# Shaping a nanobody around a loop leucine of a TlpA family reductase

A leucine on a loop of the target, flanked by proline and arginine, sits among hydrophobic side chains of the starting nanobody. The target is a TlpA family protein disulfide reductase from Actinomycetota. All structures and effects here are computed predictions, with no binding measurements behind them.

Target: MRLNLCVRALRLLFVLSLLTGAGCTKSTNANPFPPCTPHSFTSPGKPLPDCTFEGFNGSPTLRLATLRGKPTVLNFWASWCIQCIGEMPAFQQVYASLGGKVAFVGINVLNLQGETMGAGQAFAKRTGVHYKLAFDPHGLLYGHFQNPLRPAMPITVFVDARGIVKELNIGALDAKTLRQKIKTDFGIT

Starting nanobody: QVQLQESGGGLVQAGGSLRLSCTASGRTFSELVVGWFRQAPGKEREFVATVGRSPSDTDYADSVKGRFTISRDNAKNTVYLQMNSLKPEDTAVYYCAAAREVGFGGGEPTIYWGQGTQVTVSS

Co-folded model of the target and the binder:
Amino acid sequence: MRLNLCVRALRLLFVLSLLTGAGCTKSTNANPFPPCTPHSFTSPGKPLPDCTFEGFNGSPTLRLATLRGKPTVLNFWASWCIQCIGEMPAFQQVYASLGGKVAFVGINVLNLQGETMGAGQAFAKRTGVHYKLAFDPHGLLYGHFQNPLRPAMPITVFVDARGIVKELNIGALDAKTLRQKIKTDFGIT
Amino acid sequence: QVQLQESGGGLVQAGGSLRLSCTASGRTFSELVVGWFRQAPGKEREFVATVGRSPSDTDYADSVKGRFTISRDNAKNTVYLQMNSLKPEDTAVYYCAAAREVGFGGGEPTIYWGQGTQVTVSS
């Protein structure tokens, strides 16, 4: 059909525009993720809530929607959590080798069992972790992964590059298990 | 304040099915995480299943996964536990439980418990 051929000829210019617009439009317009409000448990296969948190030590505010494009390991912790003490060096070890491919974010859950900003900052300094740290001052994101009938700490959430939760892990992880989950959930080694 | 009332317990032969119901009274059932626990004689109370505020947000103990299904009907303020392929090991008092999700300010949740309903699975 000549109309189809004319569309293809003008389409060289329009195809570039459509391909560019379609890609950009899908990236910017297809963000159906829930707001960061009190909500039910967020299961694997669901989108990560789009929360905004204050960063540690004057670091920029973290908006979770900005993590898309890269798989992410989210780790909920508190300074009083004995298992969190044991696992954070392992997270730092894996971050040192995979941090270029996988985003690591540690979320300090303020006010949970008396967690304070000062206690969290002192704990983080003591562990020597270098990946991104932020505060959840209202427990809003933590509440999406914490079951109040089965409370747990630490919690680690594996989020793919599209912002979809792949896995929820309850309890401490060592470096070997963390690497295995990153391989299984993201295909990254 | 939330009050929970269980029903549907009873005696059933191994391989059979039962459906437990738990009806909540009080202000806002739709704001609660609800679930089921059980306690066998001489054992500690153990988790069975929960459903979040969203009906698709379910969690199960490994021992019941694939056999039990939790569901909720917010219009009736009711949570259900469909128990299929029952085994003698499922014999216990089953308790309904409810809690508000943690949120603004965090803190420890208050857990509301029902009175329990007996489930007995005979060989």

Numbering is sequential along each chain. Swapped residues belong to the nanobody, and their contact partners to the target. Each mutant is built on and compared with the reference, the best design so far.

## CDR2 and the Asn147 to Arg150 loop

The first mutant has tyrosine in place of Thr50, leucine in place of Arg53 and aspartate in place of Ile111. Thr50 hydrogen-bonds to Asn147, Arg53 lies against His39 and Ser40, and Thr50 and Ile111 both contact Leu149. The combination is predicted to weaken binding. No reliable pose emerges; crowding or charge beside Leu149 may be responsible.

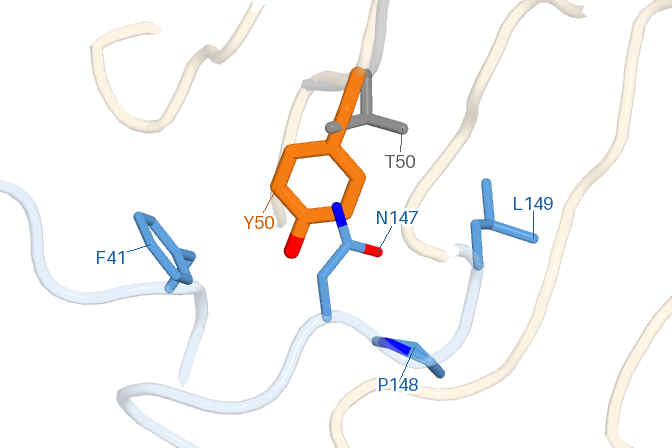
Tyrosine at 50 overlaid on the reference pose near Asn147 and Leu149, with old side chains gray, new ones orange and target residues blue. Here and below, any dashes link polar atoms that lie close in one sampled model; only those that persist from model to model count as bonds in the text.

Next come glutamine in place of Asp59, which forms a salt bridge with Arg150, and glycine in place of Pro109, which rests on Pro148. Predicted binding weakens, and the placement is uncertain. Glutamine lacks the bridging charge, while glycine may loosen CDR3.

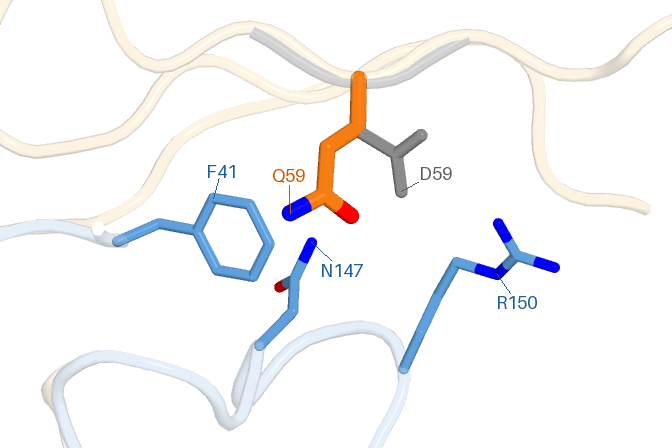
Glutamine at 59 overlaid on the reference pose near Asn147 and Arg150.

Glutamine in place of Asp59 returns with methionine in place of Asp57 and valine in place of Ala99. Asp57 contacts Phe41 and hydrogen-bonds to Ser43; Ala99 meets Pro148 and Leu149. These swaps are predicted to weaken binding, with no dependable pose. Losing both aspartates' polar interactions is a plausible cause.

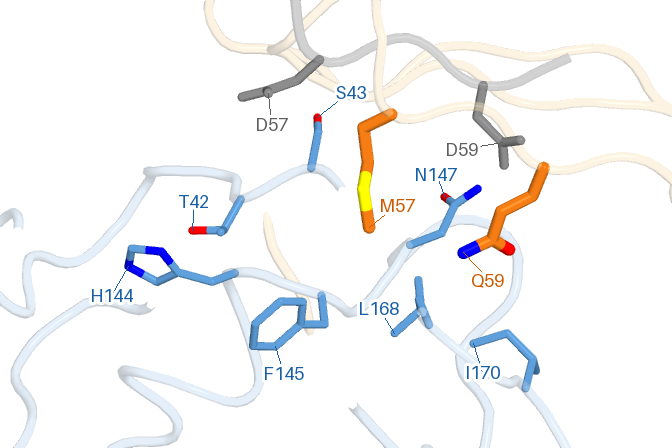
Methionine at 57 and glutamine at 59 near Ser43 and Asn147.

Another mutant carries asparagine in place of Thr50, glycine in place of Arg53 and glycine in place of Arg100. The first two positions meet Asn147, Leu149, His39 and Ser40, while Arg100 grazes Pro148. Weaker binding is predicted. The pose is unresolved, so lost CDR2 packing is only a guess.

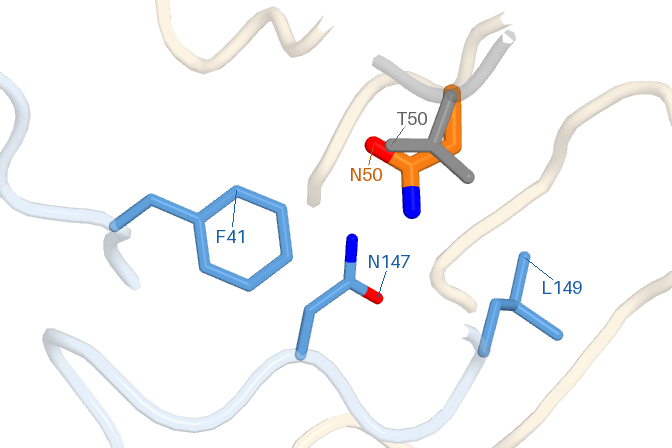
Asparagine at 50 near Phe41, Asn147 and Leu149.

## CDR3 and the surface around His138

Gly103 and Phe104 only brush His138. With arginine in place of Gly103 and leucine in place of Phe104, predicted binding is essentially unchanged, and neither swap is kept. Arg103 reaches Pro38 and Leu104 stays marginal, suggesting that these positions contribute little in this pose.

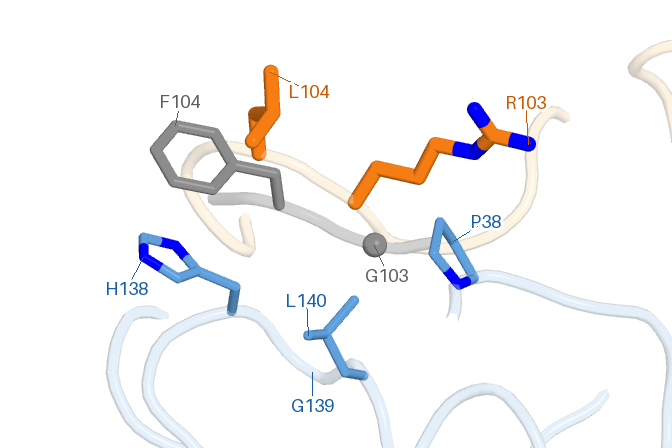
Arginine at 103 and leucine at 104 near Pro38 and His138.

Now take proline in place of Ala99, which contacts Pro148 and Leu149, and leucine in place of Gly107, which skims Asn111 and Leu112. The pair is predicted to strengthen binding and becomes the reference. Pro99 keeps alanine's partners, while Leu107 nestles against Asn111, Leu112, His138 and Gly139. The pose shifts, bringing Phe104 onto Gly143 and Pro148. Leucine probably covers vacant surface, though proline may also help by stiffening the loop.

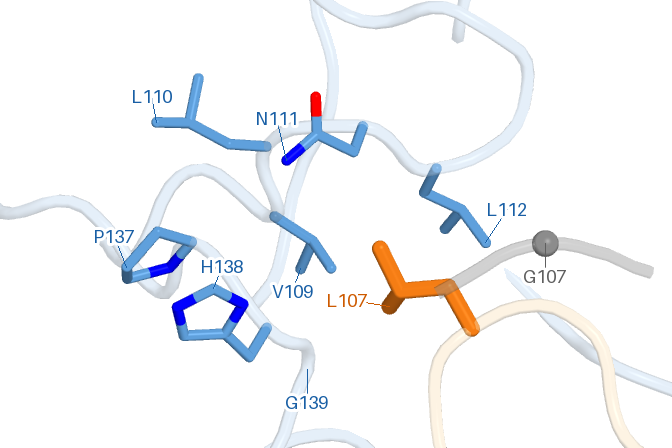
Leucine at 107 among Asn111, Leu112, His138 and Gly139.

The next mutant puts aspartate in place of Gly35, at the edge of Leu149, and lysine in place of Gly106, which grazes His138. This is predicted to weaken binding sharply. No pose is trustworthy, but burying a carboxylate beside leucine would be costly.

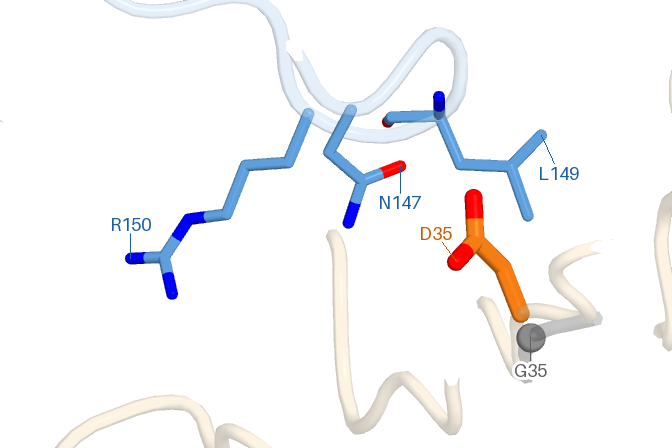
Aspartate at 35 overlaid on the reference pose near Leu149 and Arg150.

Consider lysine in place of Arg53, glycine in place of Asp59 and methionine in place of Phe104. Arg53 now contacts Phe41, and Asp59 bridges to Arg150. Phe104 lies against Tyr142, Gly143, Gln146 and Pro148, with a backbone hydrogen bond to His39. Predicted binding is much weaker, without a settled pose. Losing the salt bridge and the aromatic ring could both matter.

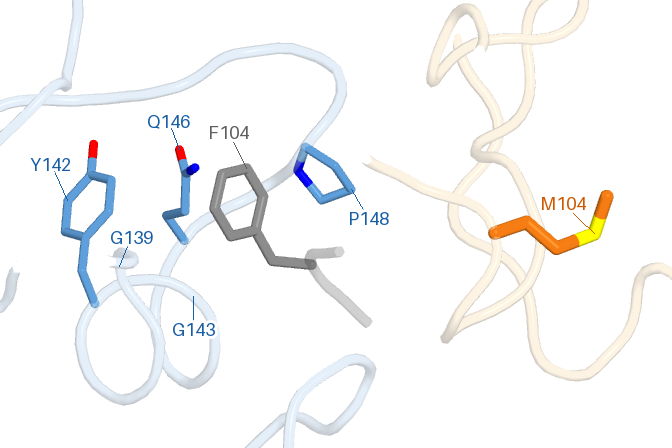
Methionine at 104 overlaid on the reference pose near Tyr142, Gly143 and Pro148.

Serine in place of Gly35 is combined with arginine in place of Gly103 and tyrosine in place of Phe104. Gly35 borders Leu149, Gly103 skims His39 to Phe41 and Pro148, and Phe104 occupies the patch around Gly143. Together they are predicted to weaken binding greatly. The pose is unreliable; perhaps the reference arrangement lacks room for larger side chains.

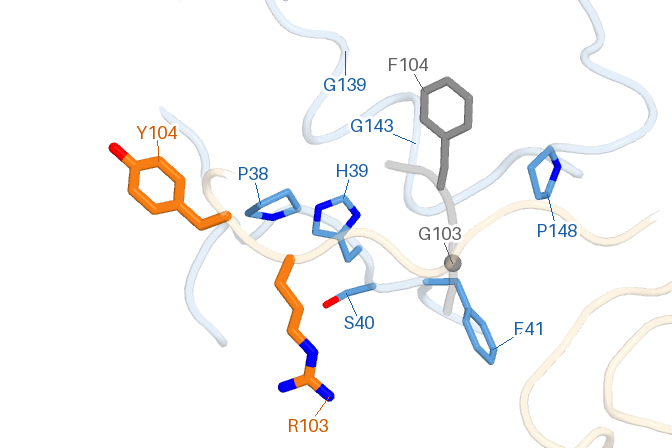
Arginine at 103 and tyrosine at 104 overlaid on the reference pose near His39, Gly143 and Pro148.

## Between Phe41 and Asn147

Here the swaps are tryptophan in place of Gly52, tyrosine in place of Glu101 and threonine in place of Gly106. Gly52 has no stable partner, Glu101 contacts His39, and Gly106 brushes His138. The mutant is predicted to strengthen binding substantially and becomes the reference. In a shifted pose, Trp52 spans Phe41, Asn147 and Pro148, Tyr101 stays on His39, and Thr106 grazes it. The nanobody's Asp59 gains a hydrogen bond to Asn147. The broad indole ring likely fills a gap, although its effect is not isolated.

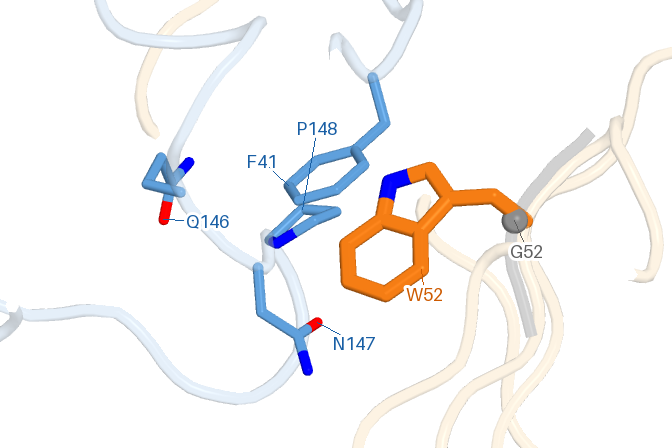
Tryptophan at 52 against Phe41, Asn147 and Pro148, with the earlier binder overlaid on the new pose.

Methionine in place of Val34, which brushes Leu149, accompanies glycine in place of Trp52 and glycine in place of Leu107. Those two side chains cover the Phe41 and Leu112 patches, respectively. Predicted binding weakens markedly. The pose moves, Met34 remains peripheral, and neither glycine holds a contact, suggesting that at least one of the removed side chains matters.

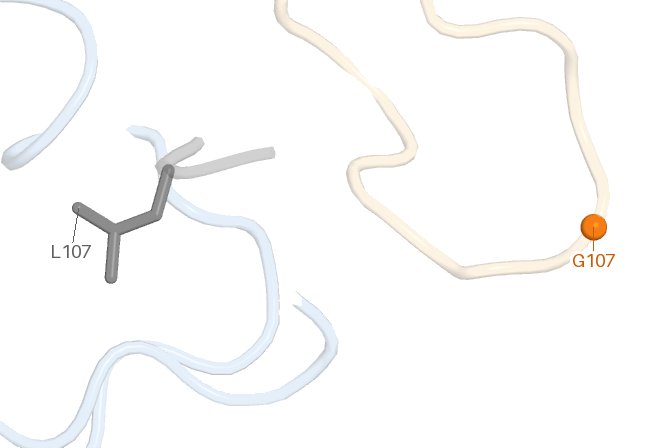
Glycine at 107, with the earlier binder overlaid on the new pose and no target residue near enough to draw.

Then come asparagine in place of Thr50, tyrosine in place of Trp52 and leucine in place of Pro109. Thr50 hydrogen-bonds to Asn147, Trp52 spans Phe41, Asn147 and Pro148, and Pro109 skims Pro148. The set is predicted to weaken binding considerably. Asn50 keeps the hydrogen bond, Tyr52 misses Pro148, and Leu109 grazes Pro151. The nanobody's Asp59 loses its bonds to Asn147 and Arg150, so disruption of this polar network may explain the drop.

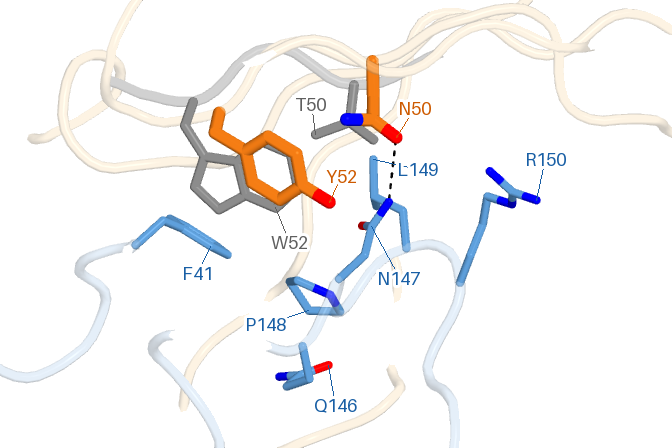
Asparagine at 50 and tyrosine at 52 near Phe41, Asn147 and Arg150.

## Around His39 and Leu149

This mutant has arginine in place of Gly103, which brushes His39, and valine in place of Ile111, which contacts Leu149. The prediction is weaker binding. Val111 still reaches Leu149, and the Arg103 backbone hydrogen-bonds to His138. However, the pose shifts and the nanobody's Asp57 and Tyr60 lose hydrogen bonds to Ser43 and Arg150, which may outweigh the gains.

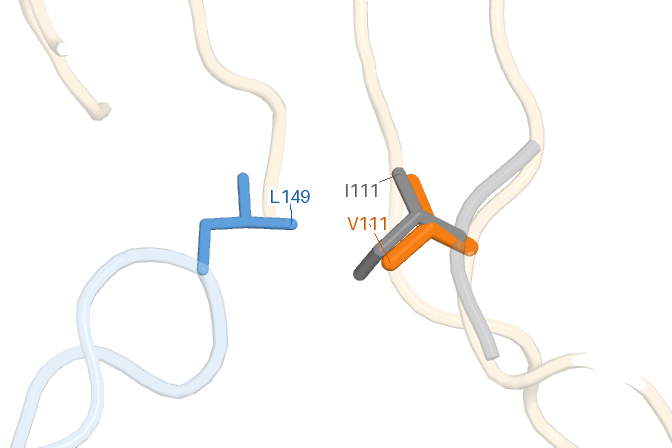
Valine at 111 beside Leu149, with the earlier binder overlaid on the new pose.

Take phenylalanine in place of Leu32, methionine in place of Val34 and tyrosine in place of Arg100. Of the old residues, only Val34 makes even a light contact, with Leu149. These swaps are predicted to strengthen binding, and all enter the reference. Phe32 settles against His39, Ser40 and Phe41, while Met34 stays marginal and Tyr100 finds no partner. The new aromatic packing is the likeliest reason, even though Trp52 leaves Pro148.

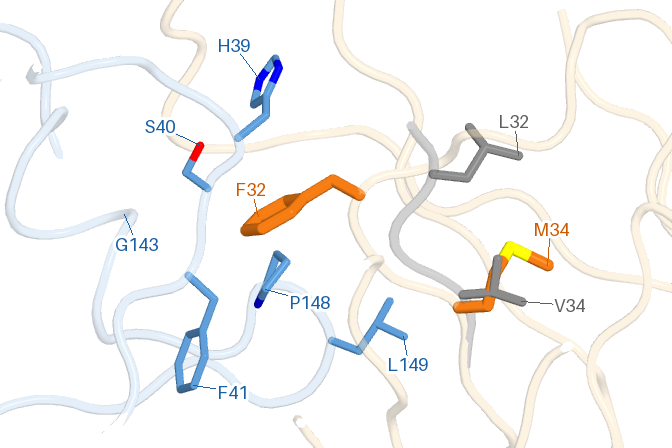
Phenylalanine at 32 and methionine at 34 near His39, Ser40, Phe41 and Leu149.

Another set is glutamate in place of Asp59, lysine in place of Tyr101 and arginine in place of Leu107. Asp59 bonds to Asn147 and Arg150, Tyr101 rests on His39, and Leu107 fills the Leu112 patch. Much weaker binding is predicted. The pose shifts, yet Glu59 keeps both bonds. Lys101 loses contact and Arg107 merely grazes Thr116, so the two positive side chains are the likelier culprits.

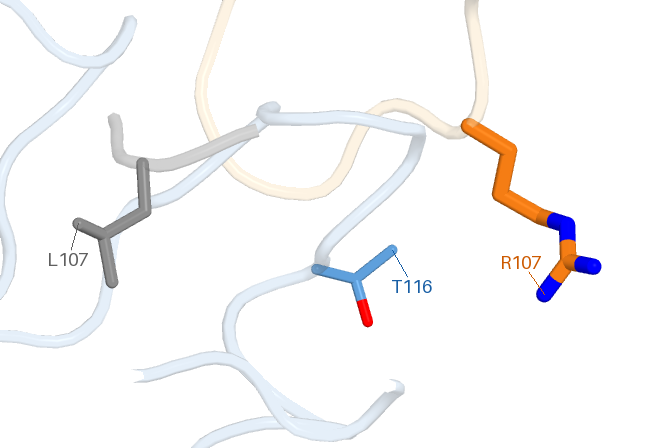
Arginine at 107 near Thr116, with the earlier binder overlaid on the new pose.

Tryptophan in place of Phe32 comes with leucine in place of Phe104 and glycine in place of Ile111. Phe32 covers His39 to Phe41, Phe104 now contacts Pro38, and Ile111 meets Leu149. This is predicted to weaken binding severely. In the shifted pose, Leu104 moves to His138, Trp32 and Gly111 lack stable partners, and Leu107 slips off Asn111 and Leu112. Tryptophan may be too bulky here, and glycine probably leaves Leu149 less well covered.

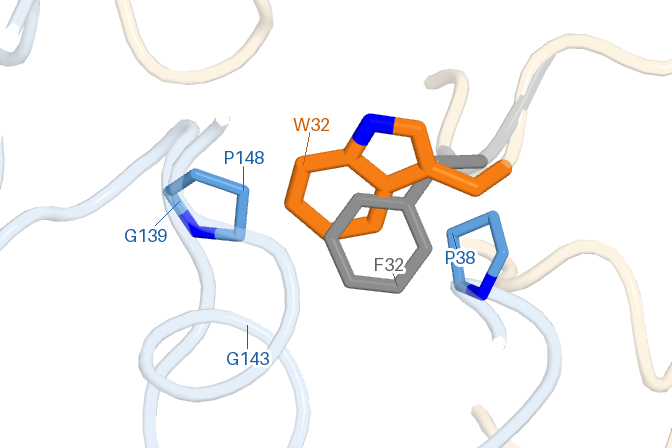
Tryptophan at 32 near Pro38, Gly143 and Pro148, with the earlier binder overlaid on the new pose.

## What the target wants

The best design is the reference carrying Phe32, Met34, Trp52, Pro99, Tyr100, Tyr101, Thr106 and Leu107. It has a confidently modelled interface and is predicted to bind far more strongly than the starting nanobody.

Final nanobody: QVQLQESGGGLVQAGGSLRLSCTASGRTFSEFVMGWFRQAPGKEREFVATVWRSPSDTDYADSVKGRFTISRDNAKNTVYLQMNSLKPEDTAVYYCAAPYYVGFGTLEPTIYWGQGTQVTVSS

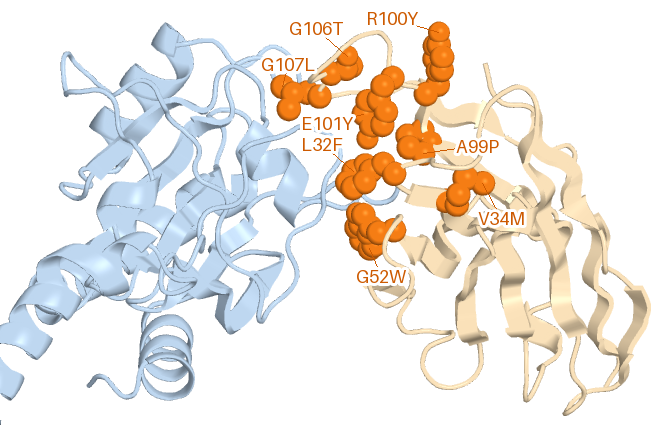
The final complex, with the target pale blue, the nanobody pale orange and changed side chains as orange spheres.

The predictions favor broad packing around a polar core. On the nanobody, that means phenylalanine at 32, tryptophan at 52 and tyrosine at 101 against the target's His39 to Phe41 loop, and leucine at 107 against Leu112 and His138. The nanobody's Phe37, Ala97 and Ile111 give the target's Leu149 hydrophobic company. Thr50 and an acidic residue at 59 serve the target's Asn147 and Arg150, while Asp57 hydrogen-bonds to Ser43.

The predictions disfavor removing the charge at 59, replacing Gly35, shrinking or charging 107 and 111, and enlarging 32 to tryptophan. Because every mutant combines swaps, these single-position preferences remain inferences.